# Side-chain substitutions in a nanobody against an antibiotic biosynthesis monooxygenase

The target was an antibiotic biosynthesis monooxygenase from the FCB group of bacteria, or possibly one domain of it. The site combined a helical surface rich in arginine and histidine with neighbouring loops and a largely hydrophobic patch of β-strands.

Target sequence: MFVFISHLTVPPADHADLERHFRERSGLVDDFPGFLYLQLLRPQAGGATHTFLTAWESREAFRRYMRSREHAVSHAREPGEIMGRTEVRHEAYEVLMDSRRPAAWMP

Starting nanobody sequence: EVQLVESGGGLVQPGGSLTLSCAASGFTFSTLNMAWYRQAPGKKRELVAYITDGGFKAYMKSVKGRFTISRDNAKNSVYLQMNSLRAEDTAVYYCAAWDYETYEFYWGQGTLVTVSS

A model of the two together, with the target as the first chain:
Amino acid sequence: MFVFISHLTVPPADHADLERHFRERSGLVDDFPGFLYLQLLRPQAGGATHTFLTAWESREAFRRYMRSREHAVSHAREPGEIMGRTEVRHEAYEVLMDSRRPAAWMP
Amino acid sequence: EVQLVESGGGLVQPGGSLTLSCAASGFTFSTLNMAWYRQAPGKKRELVAYITDGGFKAYMKSVKGRFTISRDNAKNSVYLQMNSLRAEDTAVYYCAAWDYETYEFYWGQGTLVTVSS
């Protein structure tokens, strides 16, 4: 199981526009082979950075999506002015345990 | 070390055509998703066209049917064919790359396209 995280930083005044951008997403990834789920997380306690998390059966499933028509179409939809002002930092993780998936621990 | 170099910008009449090129060096081109962005004076940078390393393409609404993105992996290059140019296409055009193996994003220096009578 592979997790890819995007940290999205915009001024607080732009949080609603950022959230609307993701609410109006194409949804093409939802049925992509090996996609599990996504979450958009709002910061709490005065934080400035949203977290966009995607979960995949494998890193190879993520890589297949990155090469796909579905990714290209989703990425090229009119981003609005908000994405031009968004600072983005990415992180990638192998999942060692997921309580919703009682698979054996993988050290 | 990582470089994207745009070329092919210039002055063109409305209704004319122009081809932009971007040469990539210093990384593995086969893992790059490539894009063209543009920025008009006083405007924000906007995505124009996108191409995955698998060859799938997408375009912003205002250029769809007029512009074509393509890539030549043997030459480590991406192209933007611009047809039926309009005054509102006047901008600095930037090549961009996203390496989904390192999760890094890169920009070129830009090339100016002016559409004027």

All structures and effects on binding described here were computed, not measured. Residues are numbered sequentially along each chain, without an antibody numbering scheme.

In the starting model, the nanobody's CDR1 and CDR2 lay along the target from M66 to H75, while CDR3 reached target R59, R63 and the patch around F4. Each mutant of the nanobody was compared with the parent sequence, meaning the best design up to that point.

## Y50→W and A58→V

The mutant carrying Y50→W and A58→V in CDR2 scored below the parent sequence and was dropped. Y50 had hydrogen-bonded to target H71 and rested against H71, A72 and H75, while binder A58 also touched A72. The mutant could not be placed reliably, so crowding around A72 by two larger side chains is only a plausible explanation.

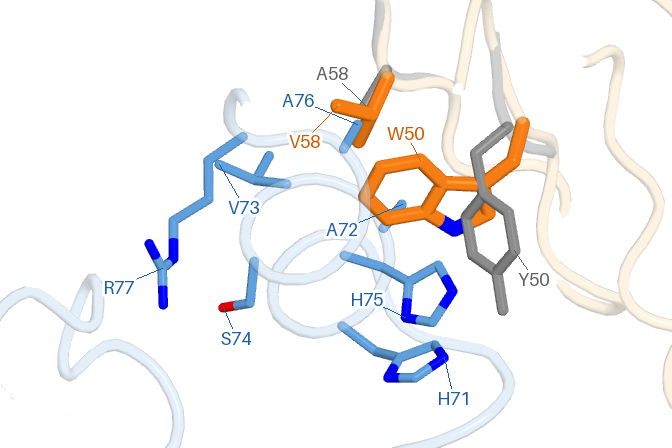
Y50→W and A58→V are laid onto the parent's pose near target H71, A72 and H75, with old side chains gray, new ones orange and target residues blue. Here and below, any dashes link polar atoms that lie close in one sampled model; the description keeps to bonds found in a majority of the models.

## F56→Y and Y59→M

Predicted affinity hardly moved with F56→Y and Y59→M, and neither was kept. Both rings at position 56 lay against target S68 and R69, while position 59 only grazed A76 before and after.

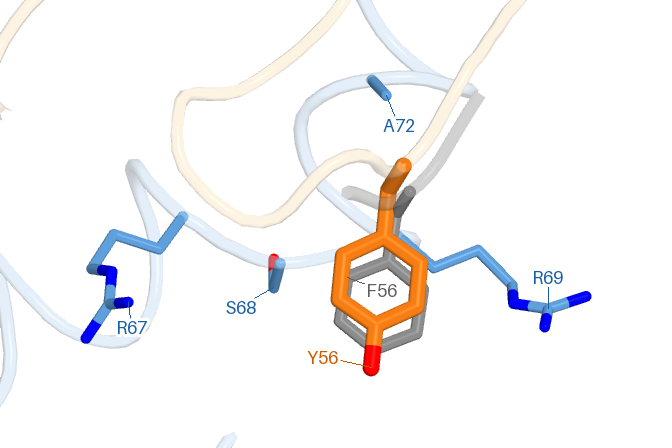
F56→Y beside target S68 and R69.

## K57→P and E101→D

Together, K57→P and E101→D were predicted to strengthen binding, and both entered the parent sequence. In CDR3, the shorter aspartate kept the salt bridges to target R59 and R63, though it gave up packing against R63. Position 57 in CDR2 remained at the fringe of target A72. Proline may have stiffened its loop, or the shorter acid may have lost less freedom on binding, but their contributions were not separated.

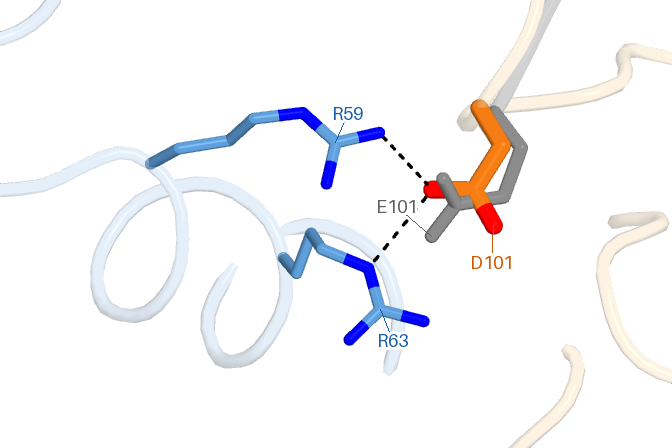
E101→D with target R59 and R63.

## Y103→I

The CDR3 substitution Y103→I scored level with the parent sequence, so tyrosine stayed. Isoleucine still touched target F4 and A92, exchanged F62 for H90, and lost the hydrogen bond to R59. The backbone of binder D101 gained a bond to R59, perhaps compensating.

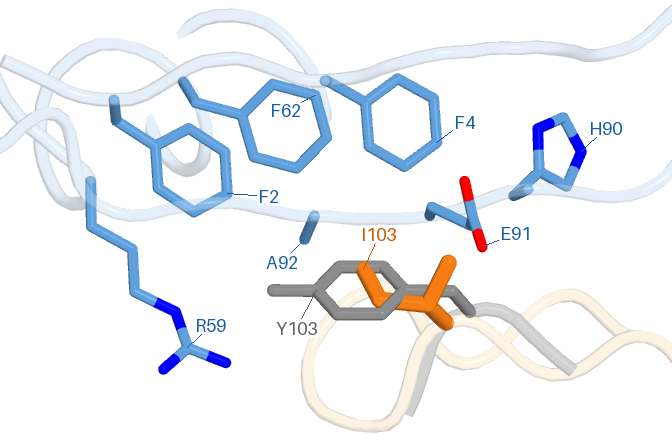
Y103→I among target F4, R59, F62, H90 and A92.

## F56→Y and W98→F

Combining F56→Y with W98→F left predicted affinity about the same, and the pair was set aside. Phenylalanine at 98 met target F4, M66 and H90 just as tryptophan had, suggesting that a single ring sufficed there. Position 56 kept its partners, and binder Y103 gained contact with target F2.

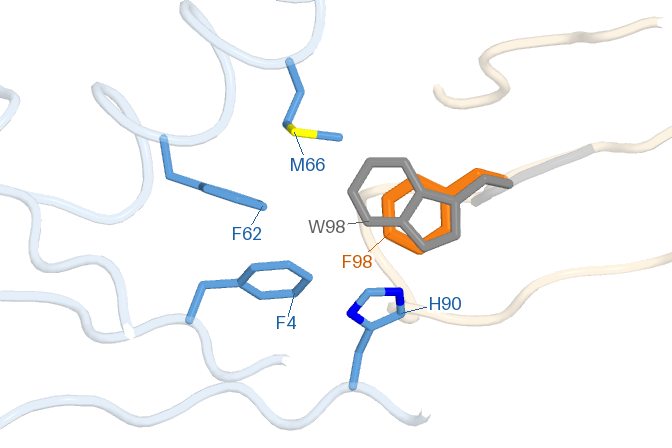
W98→F near target F4, M66 and H90.

## D53→S

With D53→S in CDR2, predicted affinity rose, and this mutant became the parent sequence. A salt bridge to target R67 gave way to a hydrogen bond. Elsewhere, binder D101 gained a backbone hydrogen bond to target R59 and packing against R63, and binder Y103 reached target F2. A charged group is costly to strip of water, so a small neutral partner may have suited R67 better.

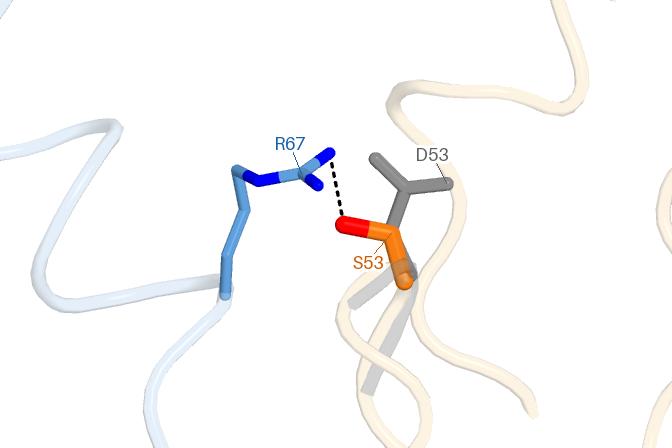
D53→S next to target R67.

## N33→L and F56→W

The mutant with N33→L and F56→W scored far below the parent sequence and was discarded. N33 in CDR1 had hydrogen-bonded to the backbone of target M66, which a leucine side chain cannot do. Tryptophan also added bulk where F56 had met target S68 and R69. Without a dependable model of the complex, the cause remained uncertain.

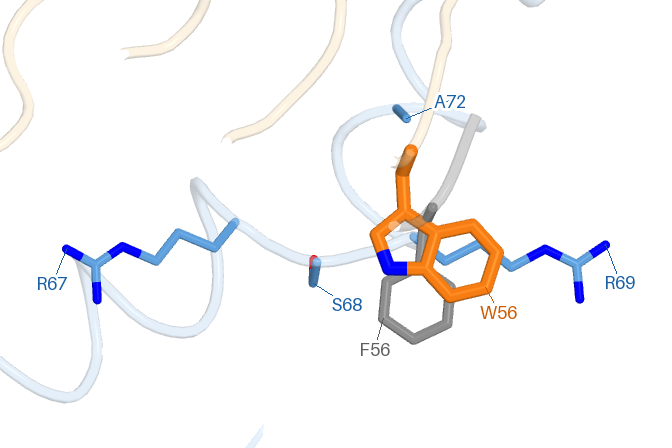
F56→W beside target S68 and R69.

## T52→S and A58→G

Trimming two CDR2 residues, through T52→S and A58→G, was predicted to weaken binding, and neither change was retained. Serine preserved the hydrogen bond to the backbone of target R67, but both positions lost their packing against A72, and glycine merely brushed A76. Each substitution removed a methyl group, probably leaving A72 less well covered.

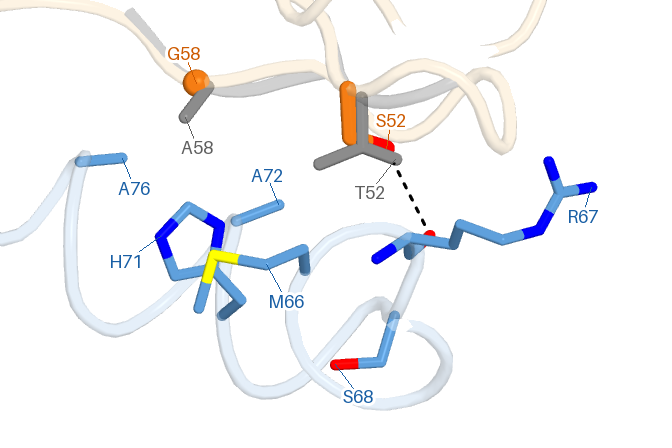
T52→S and A58→G around target R67, A72 and A76.

## S53→D and Y103→W

Predicted affinity fell with S53→D and Y103→W, leaving the parent sequence unchanged. Aspartate restored the salt bridge to target R67. Tryptophan lay against target F4, R59, H90 and A92 but lost the F2 contact and the R59 hydrogen bond, and binder D101 no longer packed against R63. The earlier single substitution at 53 suggests that aspartate explained at least part of the decline.

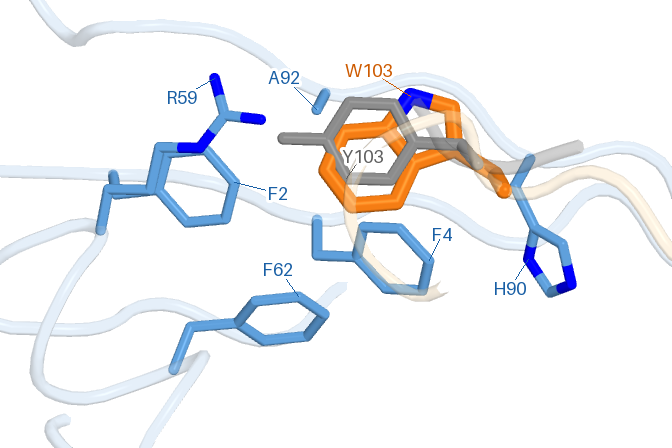
Y103→W among target F2, F4, R59, H90 and A92.

## T52→R and Y103→L

The pairing of T52→R and Y103→L was predicted to weaken binding greatly and went no further. No reliable binding arrangement emerged. A long, positive arginine might have fitted poorly where threonine had nestled against target A72 and the equally positive R67. Leucine, meanwhile, lacked the hydroxyl for tyrosine's bond to target R59.

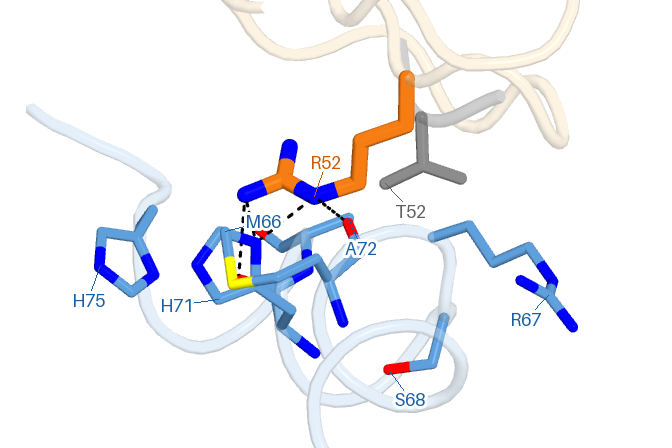
T52→R near target R67 and A72.

## N33→T

On its own, N33→T scored far below the parent sequence, so asparagine stayed. Threonine scarcely reached target M66, and the backbone hydrogen bond disappeared. The effect spread to CDR2: binder Y50 switched its hydrogen bond from target H71 to H75, and both Y50 and T52 lost their packing against target A72. Asparagine therefore seemed to help seat the neighbouring loop.

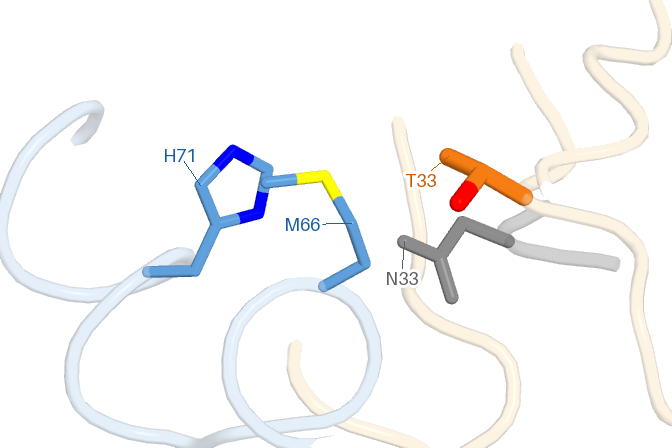
N33→T with target M66 and H71.

## N33→Y

Predicted affinity fell steeply with N33→Y, which was also rejected. Tyrosine kept a hydrogen bond to the target M66 backbone, added one to H71 and packed against both. Binder L47, F56 and M60 gained contacts too. However, binder Y50 lost its hold on target H71 and A72, suggesting that the new ring displaced its neighbour. Added contacts did not guarantee a better fit.

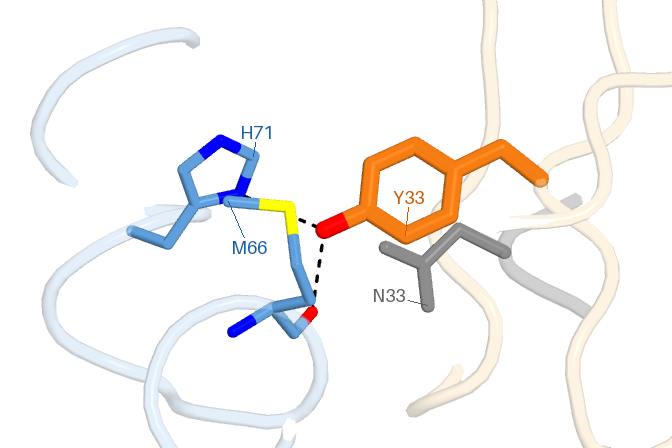
N33→Y with target M66 and H71.

## N33→W and Y50→L

The mutant combining N33→W and Y50→L scored far below the parent sequence and was not kept. Tryptophan lost the bond to target M66 and only skimmed H71. Leucine retained contact with target A72 and H75 but not H71. The single substitutions at 33 suggest that losing asparagine could have been enough to cause this.

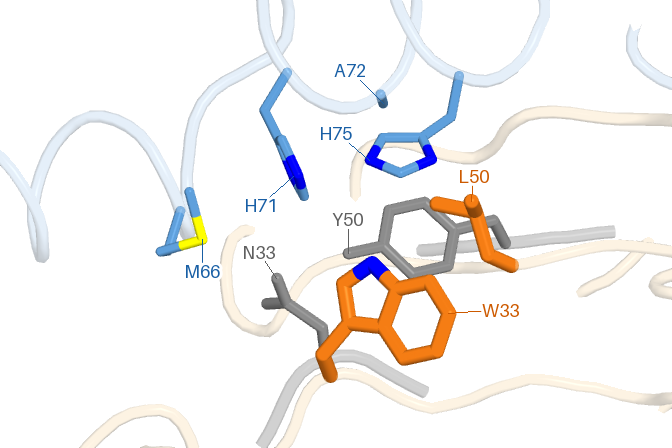
N33→W and Y50→L near target M66, H71, A72 and H75.

## Y50→H and F56→Q

Introducing Y50→H with F56→Q was predicted to weaken binding, so the parent sequence stood. Histidine left target H71 and hydrogen-bonded to the A72 backbone, still touching A72 and H75. Glutamine stayed against target S68 and R69. Binder M60 gained contact with target E78, while binder D101 lost packing against R63. The more polar replacements may have covered this surface less favorably.

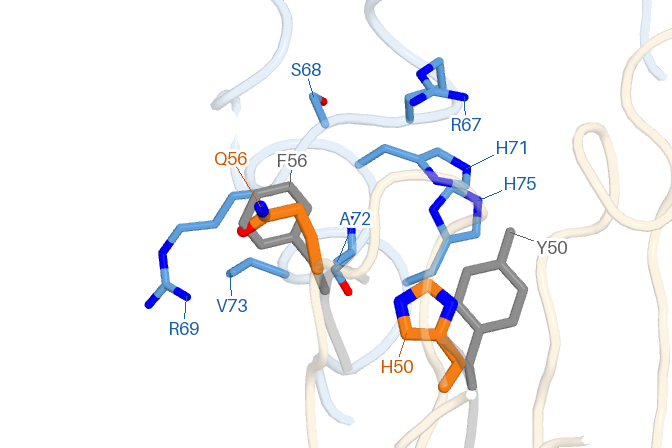
Y50→H and F56→Q along target S68, R69, H71, A72 and H75.

## Y50→S

With Y50→S alone, predicted affinity fell, and tyrosine was retained. Serine made no lasting contact with the target, whereas the ring had spanned H71, A72 and H75. Its hydroxyl apparently sat too close to the binder's backbone to stand in for tyrosine's.

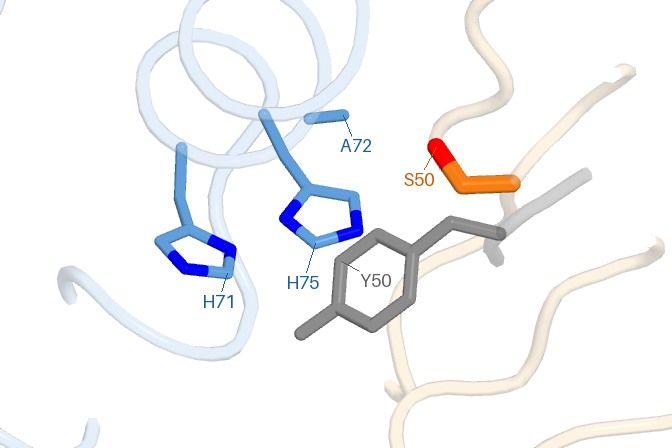
Y50→S facing target H71, A72 and H75.

## Y50→F and F56→Y

Exchanging the aromatics, Y50→F and F56→Y, made little difference to predicted affinity and was not adopted. Phenylalanine lost the contacts with target H71 but still lay against A72 and H75, and position 56 kept its partners. Set beside the serine mutant, this suggested that the ring at 50 mattered more than its hydrogen bond.

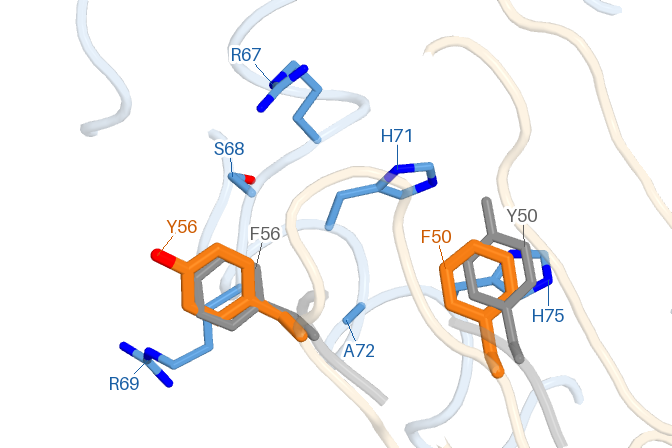
Y50→F and F56→Y along target S68, R69, H71, A72 and H75.

## Y103→I in the S53 background

Tried again with serine at 53, Y103→I scored on a par with the parent sequence and was left out. Isoleucine held on to target F4 and A92 and gained H90, but lost F2 and the R59 hydrogen bond. Binder D101 also lost packing against R63. The strand patch seemed to accept an aliphatic side chain as readily as tyrosine.

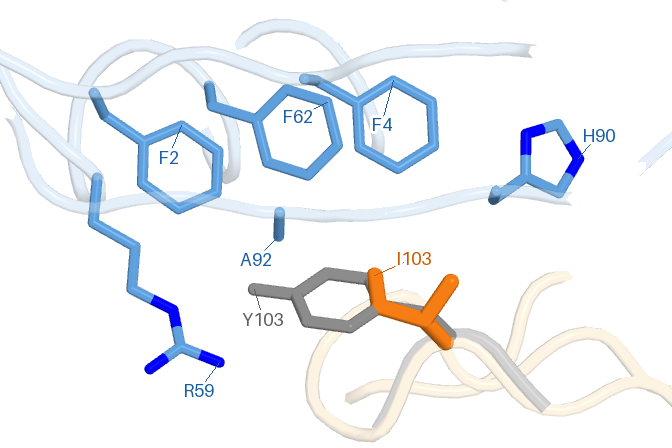
Y103→I among target F2, F4, R59, H90 and A92.

## W98→F and F105→N

Predicted affinity rose with the CDR3 substitutions W98→F and F105→N, and both were carried forward. F105 had made no persistent target contact, whereas asparagine hydrogen-bonded to H90. Phenylalanine at 98 kept target F4 and M66 and also touched H90. In the framework, Y37 reached target G84 and M60 reached R77 and E78, although binder D101 lost its backbone bond to R59 and its packing against R63. Since W98→F had been part of a neutral pair earlier, N105 was the likelier contributor, but it was never tested alone.

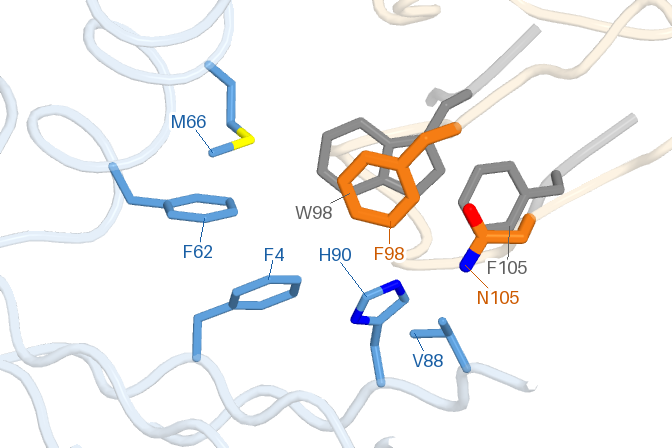
W98→F and F105→N near target F4, M66 and H90.

## The final design

The last mutant was the best overall. It carried D53→S, K57→P, W98→F, E101→D and F105→N, scored far above the starting nanobody, and had a confidently predicted interface.

Final sequence: EVQLVESGGGLVQPGGSLTLSCAASGFTFSTLNMAWYRQAPGKKRELVAYITSGGFPAYMKSVKGRFTISRDNAKNSVYLQMNSLRAEDTAVYYCAAFDYDTYENYWGQGTLVTVSS

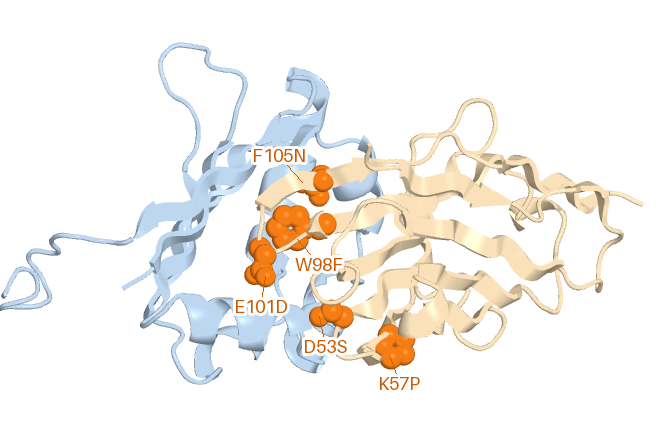
The whole final complex, with the target pale blue, the binder pale orange and side chains that differ from the start as orange spheres.

## What this target wants from a binder

Along the helical surface, the predictions favored asparagine at binder position 33, bonded to the backbone of target M66. Every mutant that replaced it scored far lower. They also favored tyrosine or phenylalanine at 50 against target A72 and H75, with compact T52 and A58 covering A72. Phenylalanine or tyrosine served at 56.

The target's arginines called for different partners. An acid at binder position 101 bridged R59 and R63, while neutral serine at 53 was preferred to aspartate near R67. Over the strands, the predictions favored an aromatic ring at 98 and tyrosine or isoleucine at 103 against target F4, with asparagine at 105 offering a hydrogen bond to H90.

The changes to avoid, by these predictions, were replacing N33 and removing the ring at 50. Enlarging or trimming the binder residues around target A72 and placing arginine at 52 also looked unfavorable, although that evidence came only from paired substitutions.